The starting design is a nanobody set against a histidine kinase sequence from Devosiaceae, possibly a single domain of that protein.

Target sequence: MKPVTLPHPLYVQARGHLEQAIAVLSREPDAAPLIRLLDEAIDIAIELAHLPPSDITILRLTPSDEVRDKTGQE

Starting nanobody: QVQLVESGGGLVQAGGSLRLSCAASGSIASLNILGWYRQAPGKQRELVAVILAKKYKLYADSVEGRSTISSDNAKNTVYLQLSSLKPEDTAVYYCNAKRIISRPDYEEEEYWGQGTQVTVSS

Predicted complex (target, then binder):
């Protein structure tokens, strides 16, 4: 077990903004689907903050329509 | 404590393919971040591929389009498929996993395998 020495500051900041957006929406029952998406974005931001900085290597998301095959490729 | 053991490395000719496997001693479903890193001689270890949030796959630019990371929760195994291999892909490849222990404080448990050698001949 080892704490992250310096979490990536952009994702720490982005998480804070996402949490604030959820707080704004919390009184609105119709916002539930949006809040679920924001919670997922927060999970991603937290996990990205745990990755090492990529000064030399550019990380890219795989397009989401790559799909699913029955082999459990996701 | 989770132990990670890589396999599938070896000698391959340029243009070839390999599938690396990483067997975990415990459930990979409880781990937040699953990934592969590599270290070539004389270079720093670098990220190759990672699965975030159980479904988002990120790749280093140097292997994008030539690699696929995947996992199989039933087998507690993470895979890295490498294709169109080049001599510059020669490295020791390491499996890595992280469990997030504290969301407010960004604390993690991190696990590394011992590595598997991939050698690409020209």
């Amino acid at each position: 077990m080892k704490p992250v020495t310096l979490p990536h500051p952009l994702y720490v900041q982005a998480r804070g903004h996402l949490e604030q957006a959820i707080a704004v929406l919390s009184r609105e029952p119709d916002a539930a689907p949006l809040i679920r998406l924001l919670d997922e974005a927060i999970d991603i931001a937290i996990e990205l903050a745990h990755l090492p900085p990529s000064d030399i290597t550019i990380l890219r998301l795989t397009p989401s329509d790559e799909v699913r095959d029955k082999t459990g490729q996701e | 404590q989770v132990q990670l053991v890589e396999s599938g490395g070896g000698l391959v000719q340029a243009g070839g393919s390999l599938r690396l496997s990483c067997a975990a001693s415990g459930s990979i479903a409880s781990l937040n971040i699953l990934g592969w890193y590599r270290q070539a001689p004389g270079k720093q270890r670098e990220l190759v591929a990672v699965i975030l949030a159980k479904k988002y796959k990120l790749y280093a630019d140097s292997v994008e389009g030539r690699s696929t990371i995947s996992s199989d929760n039933a087998k507690n195994t993470v895979y890295l498929q490498l294709s169109s291999l080049k001599p510059e892909d020669t490295a020791v490849y390491y499996c890595n996993a992280k469990r997030i222990i504290s969301r407010p404080d960004y604390e993690e448990e991190e696990y590394w395998g011992q590595g598997t050698q991939v050698t690409v001949s020209s």

Numbering runs sequentially along each chain, without an antibody scheme. The binder's CDR1 and CDR2 lie along a target helix bearing Glu40, Ile44 and Glu47, while CDR3 reaches the target's Arg15, Asp43 and His50. CDR2 and nearby framework residues also pair, backbone to backbone, with the target stretch around Arg60.

All structures and effects described here are computed predictions of the interface, not measurements. Each mutant is built on the incumbent, the best design so far, and compared with it.

## Mutant 1: position 98

Aspartate goes in place of CDR3's Lys98, which hydrogen-bonds to the backbone of target His50. After this replacement, the binder is predicted to bind far more loosely. No reliable binding arrangement emerges. Aspartate is shorter and cannot donate that bond, and its negative charge may suit this acidic helix poorly.

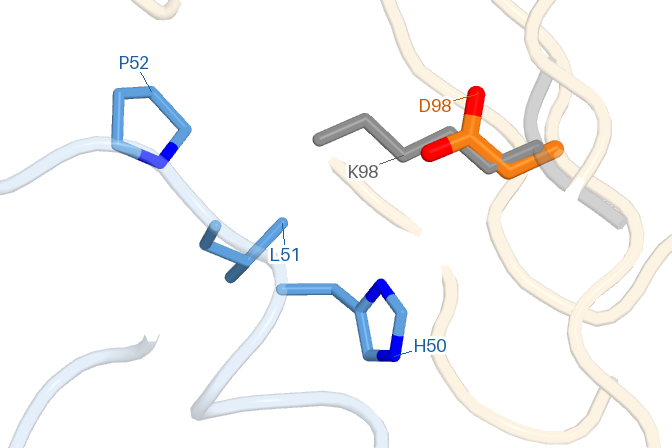
Aspartate in place of Lys98, laid onto the earlier pose near target His50 and Leu51, with the old side chain gray, the new orange and target residues blue. Throughout, dashed lines are the polar contacts of just the one model drawn; the description keeps to bonds found in a majority of the models.

## Mutant 2: positions 98 and 104

This mutant has histidine in place of Lys98, giving up the same bonding lysine, and threonine in place of Pro104, which grazes target Arg15. The modelled interaction gains strength, and the mutant becomes the incumbent. His98 only brushes target His50 and Leu51, Thr104 makes no lasting contact, and binder Leu58 now rests on target Leu59. These contacts do little to explain the gain, and neither replacement can be credited alone.

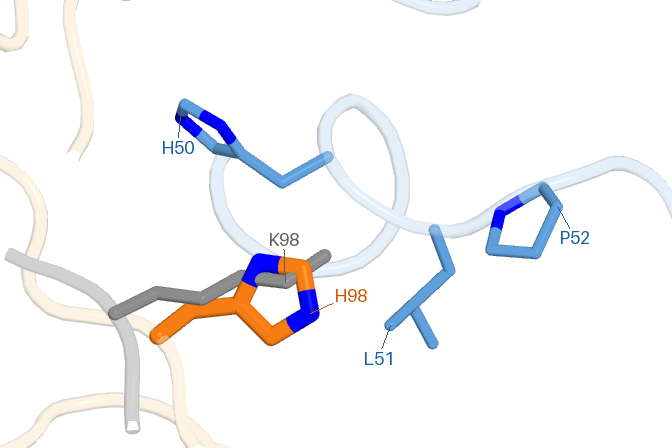
Histidine in place of Lys98, near target His50, Leu51 and Pro52.

## Mutant 3: position 33

Tryptophan goes in place of CDR1's Ile33, which packs against target Glu47 and Leu51. The computed verdict is strongly detrimental. The mutant finds no dependable pose, plausibly because the large indole ring cannot fit where isoleucine meets the helix.

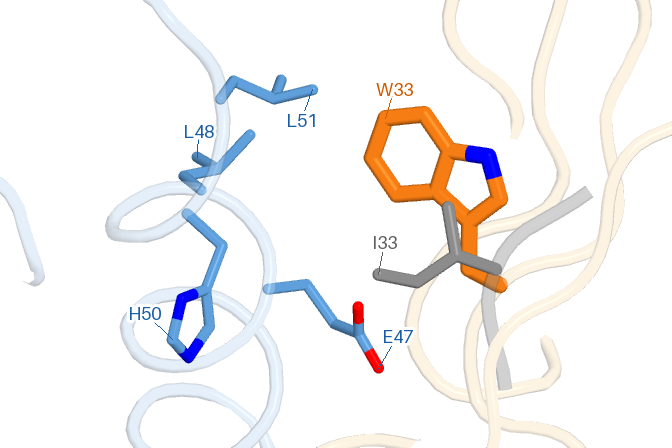
Tryptophan in place of Ile33, beside target Glu47, His50 and Leu51.

## Mutant 4: position 106

Phenylalanine goes in place of CDR3's Tyr106, which nestles among target Pro7, Val12, Ile46, Ala49 and His50 and hydrogen-bonds to Arg15. If this replacement were made, binding would probably be compromised. The ring keeps most of its neighbors and a backbone bond to target His50 appears, but the residue's bond to Arg15 goes. Tyrosine's hydroxyl seems useful at this pocket's polar rim.

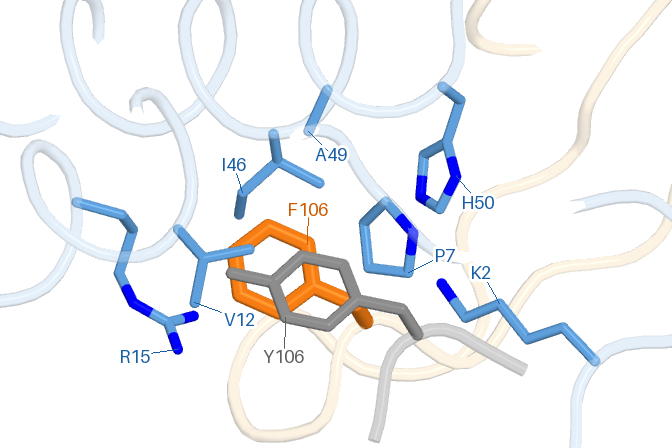
Phenylalanine in place of Tyr106, among target Pro7, Val12, Arg15, Ile46 and His50.

## Mutant 5: position 32

Glutamate goes in place of CDR1's Asn32, which lightly touches target Glu47. If tested, it should come out behind the incumbent. Contact remains marginal, and binder Glu108 loses its hydrogen bond to target His50. Repulsion between the new carboxylate and target Glu47 is a likely cause.

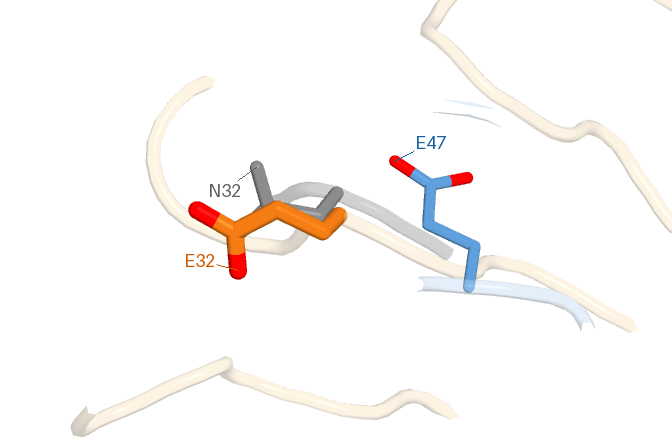
Glutamate in place of Asn32, near target Glu47.

## Mutant 6: position 58

Proline goes in place of CDR2's Leu58, which rests on target Leu59. Through this replacement, predicted affinity rises, and the mutant takes over as incumbent. The pose shifts: Pro58 touches both target Leu59 and Leu61, while framework Tyr37 and Leu47 reach target Asp55, the tyrosine with a hydrogen bond. Proline's rigid ring may hold this segment in a shape that suits the target loop.

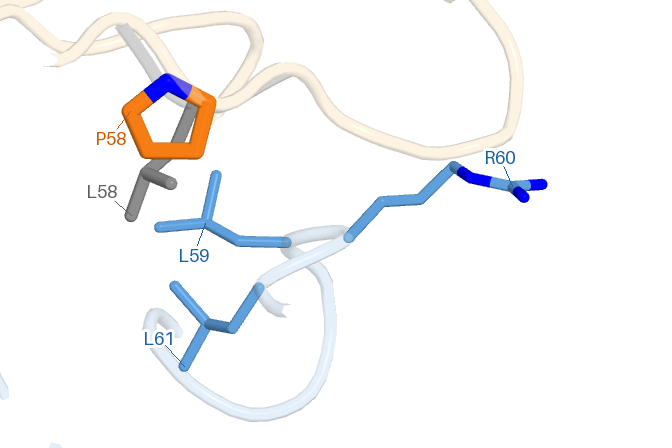
Proline in place of Leu58, with the old binder laid onto the new pose by target Leu59, Arg60 and Leu61.

## Mutant 7: positions 56 and 107

Serine goes in place of CDR2's Tyr56, which bonds to target Glu40 and covers Ile44, and asparagine in place of CDR3's Glu107, which touches target Lys2. After these replacements, the binder likely binds much more loosely. No convincing pose results. Serine may be too short to do the tyrosine's two jobs, though the asparagine could also contribute.

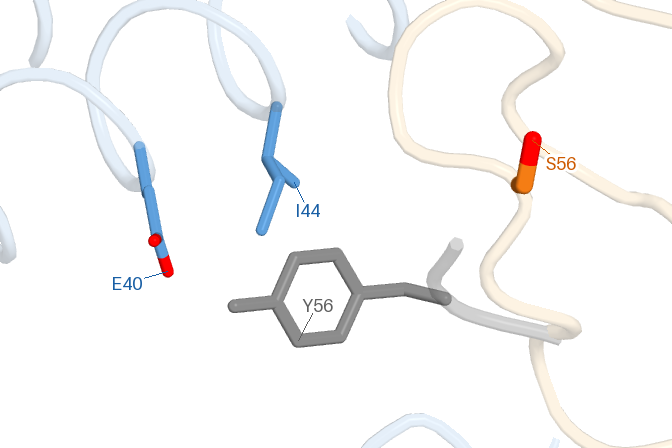
Serine in place of Tyr56, laid onto the earlier pose beside target Glu40 and Ile44.

## Mutant 8: position 53

Tyrosine goes in place of CDR2's Ala53, whose backbone hydrogen-bonds to target Glu47. The predicted interaction loses a great deal of strength. The bond survives and the ring meets target Glu40, Asp43 and Ile44, but binder Asp61 stops packing against target Arg60. Added contact need not mean better fit: the bulk may crowd the helix.

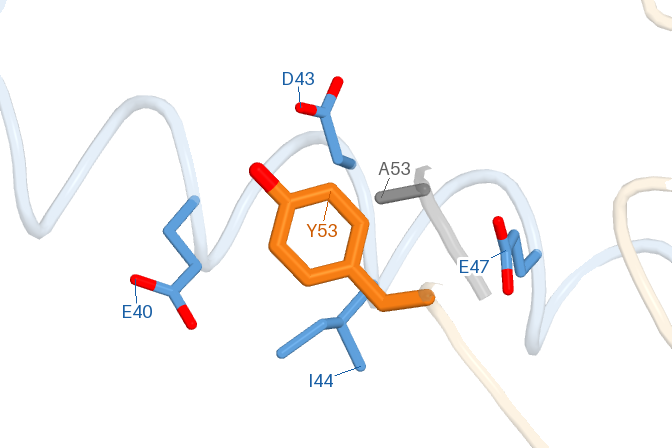
Tyrosine in place of Ala53, against target Glu40, Asp43, Ile44 and Glu47.

## Mutant 9: position 50

Phenylalanine goes in place of CDR2's Val50, which just reaches target Leu59. The computed verdict is detrimental. The ring finds no stable partner, and binder Tyr59 loses its backbone bond to target Arg60. The larger side chain may disturb the neighboring backbone pairing.

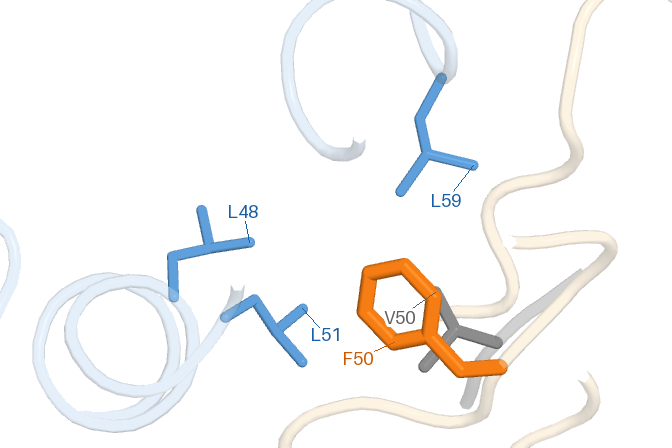
Phenylalanine in place of Val50, near target Leu48, Leu51 and Leu59.

## Mutant 10: position 108

Proline goes in place of CDR3's Glu108, which packs against target His50 and hydrogen-bonds to it. Were this replacement made, binding would probably be severely compromised. Proline keeps the packing without the bond, and binder Ile100 leaves target Glu47 and His50, although binder Arg103 gains a salt bridge to target Asp39. Losing a flexible, charged side chain may unsettle CDR3.

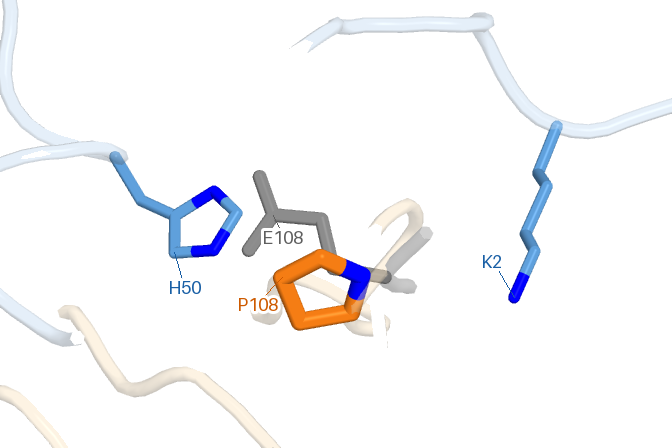
Proline in place of Glu108, near target Lys2 and His50.

## Mutant 11: positions 53 and 98

Arginine goes in place of Ala53, the backbone partner of target Glu47, and serine in place of His98, which brushes target His50 and Leu51. If tested, this mutant should finish far behind the incumbent. Its placement on the target is unresolved. Crowding at position 53 would echo the tyrosine result, but serine's share cannot be separated.

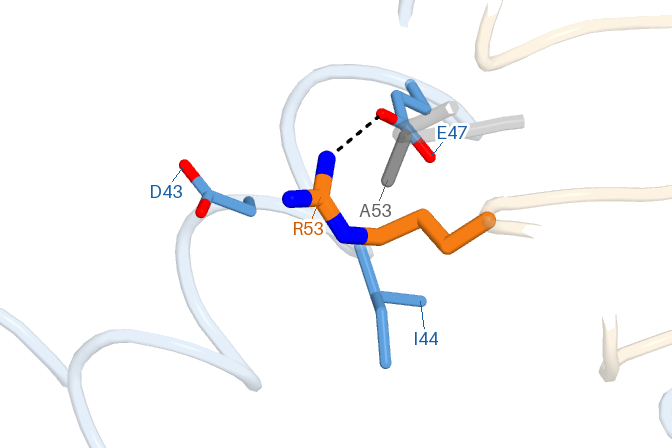
Arginine in place of Ala53, near target Asp43, Ile44 and Glu47.

## Mutant 12: positions 59 and 108

Valine goes in place of CDR2's Tyr59, whose backbone pairs with target Arg60, and histidine in place of Glu108, which bonds to target His50. With these replacements, expected affinity falls. Val59 preserves the pairing, while His108 touches target His50 without bonding. The missing carboxylate may matter, though either replacement could be responsible.

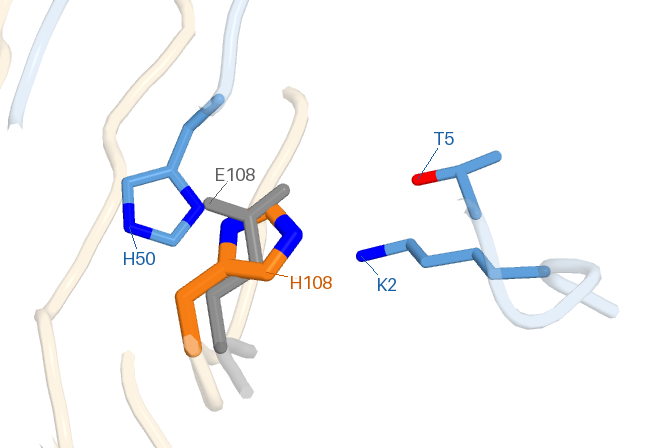
Histidine in place of Glu108, near target Lys2, Thr5 and His50.

## Mutant 13: position 32

Lysine goes in place of Asn32, still in light contact with target Glu47. After this replacement, the binder is predicted to bind tighter, making it the new incumbent. Lys32 packs against target Glu47 and binder Ile33 reaches target His50. Given the opposite result with glutamate, charge complementarity is the likely reason, although no salt bridge appears. Binder Glu108 loses its bond to target His50 here too, so that bond is evidently not essential.

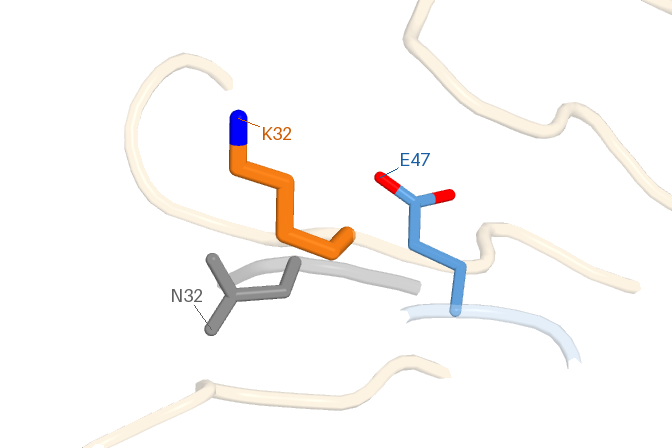
Lysine in place of Asn32, beside target Glu47.

## Mutant 14: position 108

Leucine goes in place of Glu108, which now simply leans on target His50. The modelled interaction weakens sharply. Leucine keeps that contact, but the pose moves and binder Ile33 loses target His50 and Leu51. With no hydrogen bond left to lose, glutamate's value may lie in its charge or in how it positions CDR3.

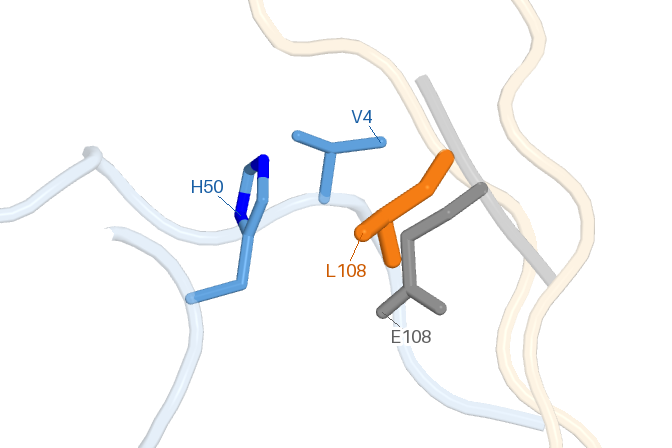
Leucine in place of Glu108, near target Val4 and His50.

## Mutant 15: positions 33 and 56

Arginine goes in place of Ile33, which contacts target Glu47, His50 and Leu51, and tryptophan in place of Tyr56, the partner of target Glu40 and Ile44. The predicted verdict is heavily detrimental. Arg33 retains those neighbors, but Trp56 holds no consistent contact, and the shifted pose breaks the backbone bond to target Arg60. Either larger side chain may be displacing the binder.

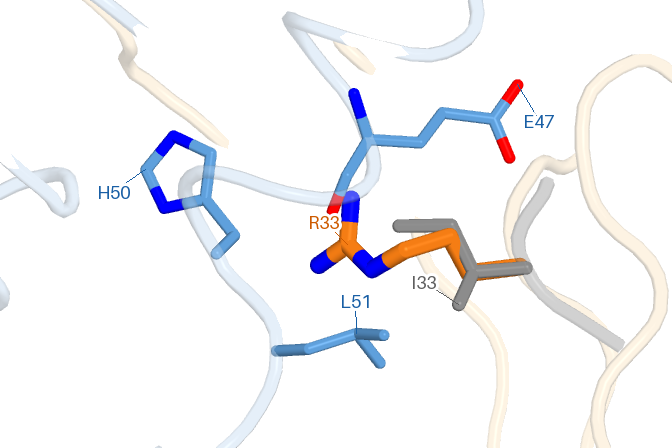
Arginine in place of Ile33, against target Glu47, His50 and Leu51.

## Mutant 16: position 100

Tyrosine goes in place of CDR3's Ile100, which sits against target His50. If this replacement were made, binding would probably suffer greatly. Tyr100 makes no sustained contact, and binder Ile33 also loses target His50. Isoleucine's branched, nonpolar shape seems the better fit here.

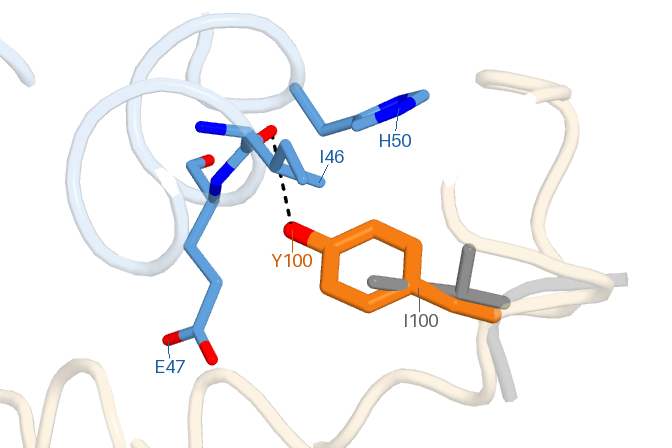
Tyrosine in place of Ile100, near target Ile46, Glu47 and His50.

## Mutant 17: positions 55 and 100

Tyrosine goes in place of CDR2's Lys55, which forms a salt bridge with target Glu40, and threonine in place of Ile100, the neighbor of target His50. If tested, the pair should fall far short of the incumbent. In an altered pose, Tyr55 merely touches target Glu40, binder Tyr56 loses its bond to that glutamate, and Thr100 has no steady partner. Both lost charge pairing and lost packing could contribute.

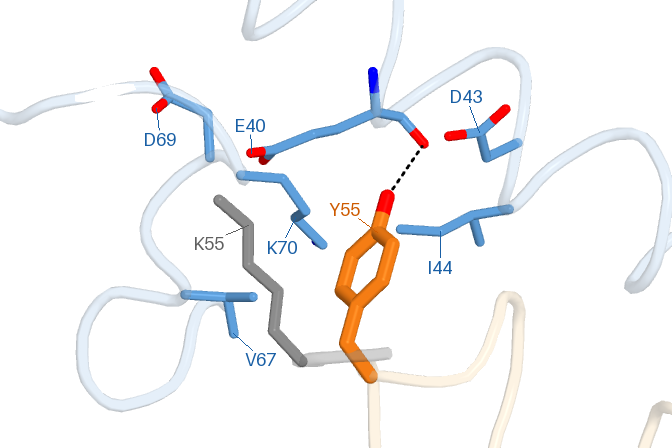
Tyrosine in place of Lys55, near target Glu40, Asp43 and Ile44.

## The resulting design

The best design overall is mutant 13, with lysine in place of Asn32, proline in place of Leu58, histidine in place of Lys98 and threonine in place of Pro104. It is predicted to bind far better than the start, with moderate confidence in the modelled interface.

Final nanobody: QVQLVESGGGLVQAGGSLRLSCAASGSIASLKILGWYRQAPGKQRELVAVILAKKYKPYADSVEGRSTISSDNAKNTVYLQLSSLKPEDTAVYYCNAHRIISRTDYEEEEYWGQGTQVTVSS

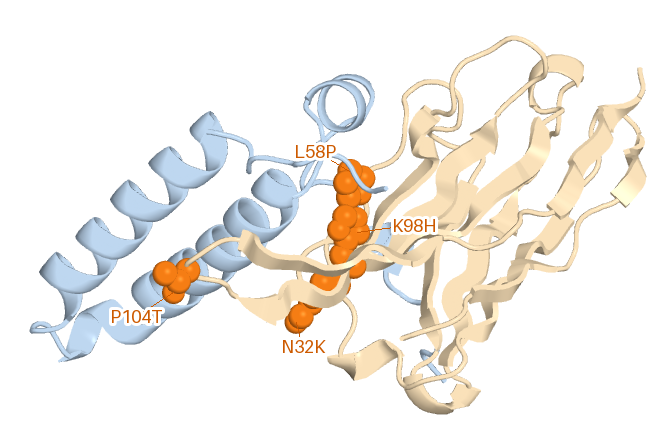
The whole final complex, with the target pale blue, the binder pale orange and the changed side chains as orange spheres.

Along the target's acidic helix, the predictions favor positive and hydrogen-bonding partners: binder Lys32 by Glu47, Lys55 and Tyr56 at Glu40, and Arg103 at Asp43, though that arginine is never varied. Around target His50 they favor isoleucine at binder positions 33 and 100, glutamate at 108, and tyrosine at 106, whose ring fills a nonpolar pocket while it bonds to target Arg15. At the target's Leu59 to Leu61 loop, they favor binder Pro58 and intact backbone pairing. His98 and Thr104 in the binder are supported only as a pair.

The predictions argue against acidic side chains at binder positions 32 and 98, large ones at 33, 50 and 53, and giving up Glu108, even when a replacement appears to keep or add contacts.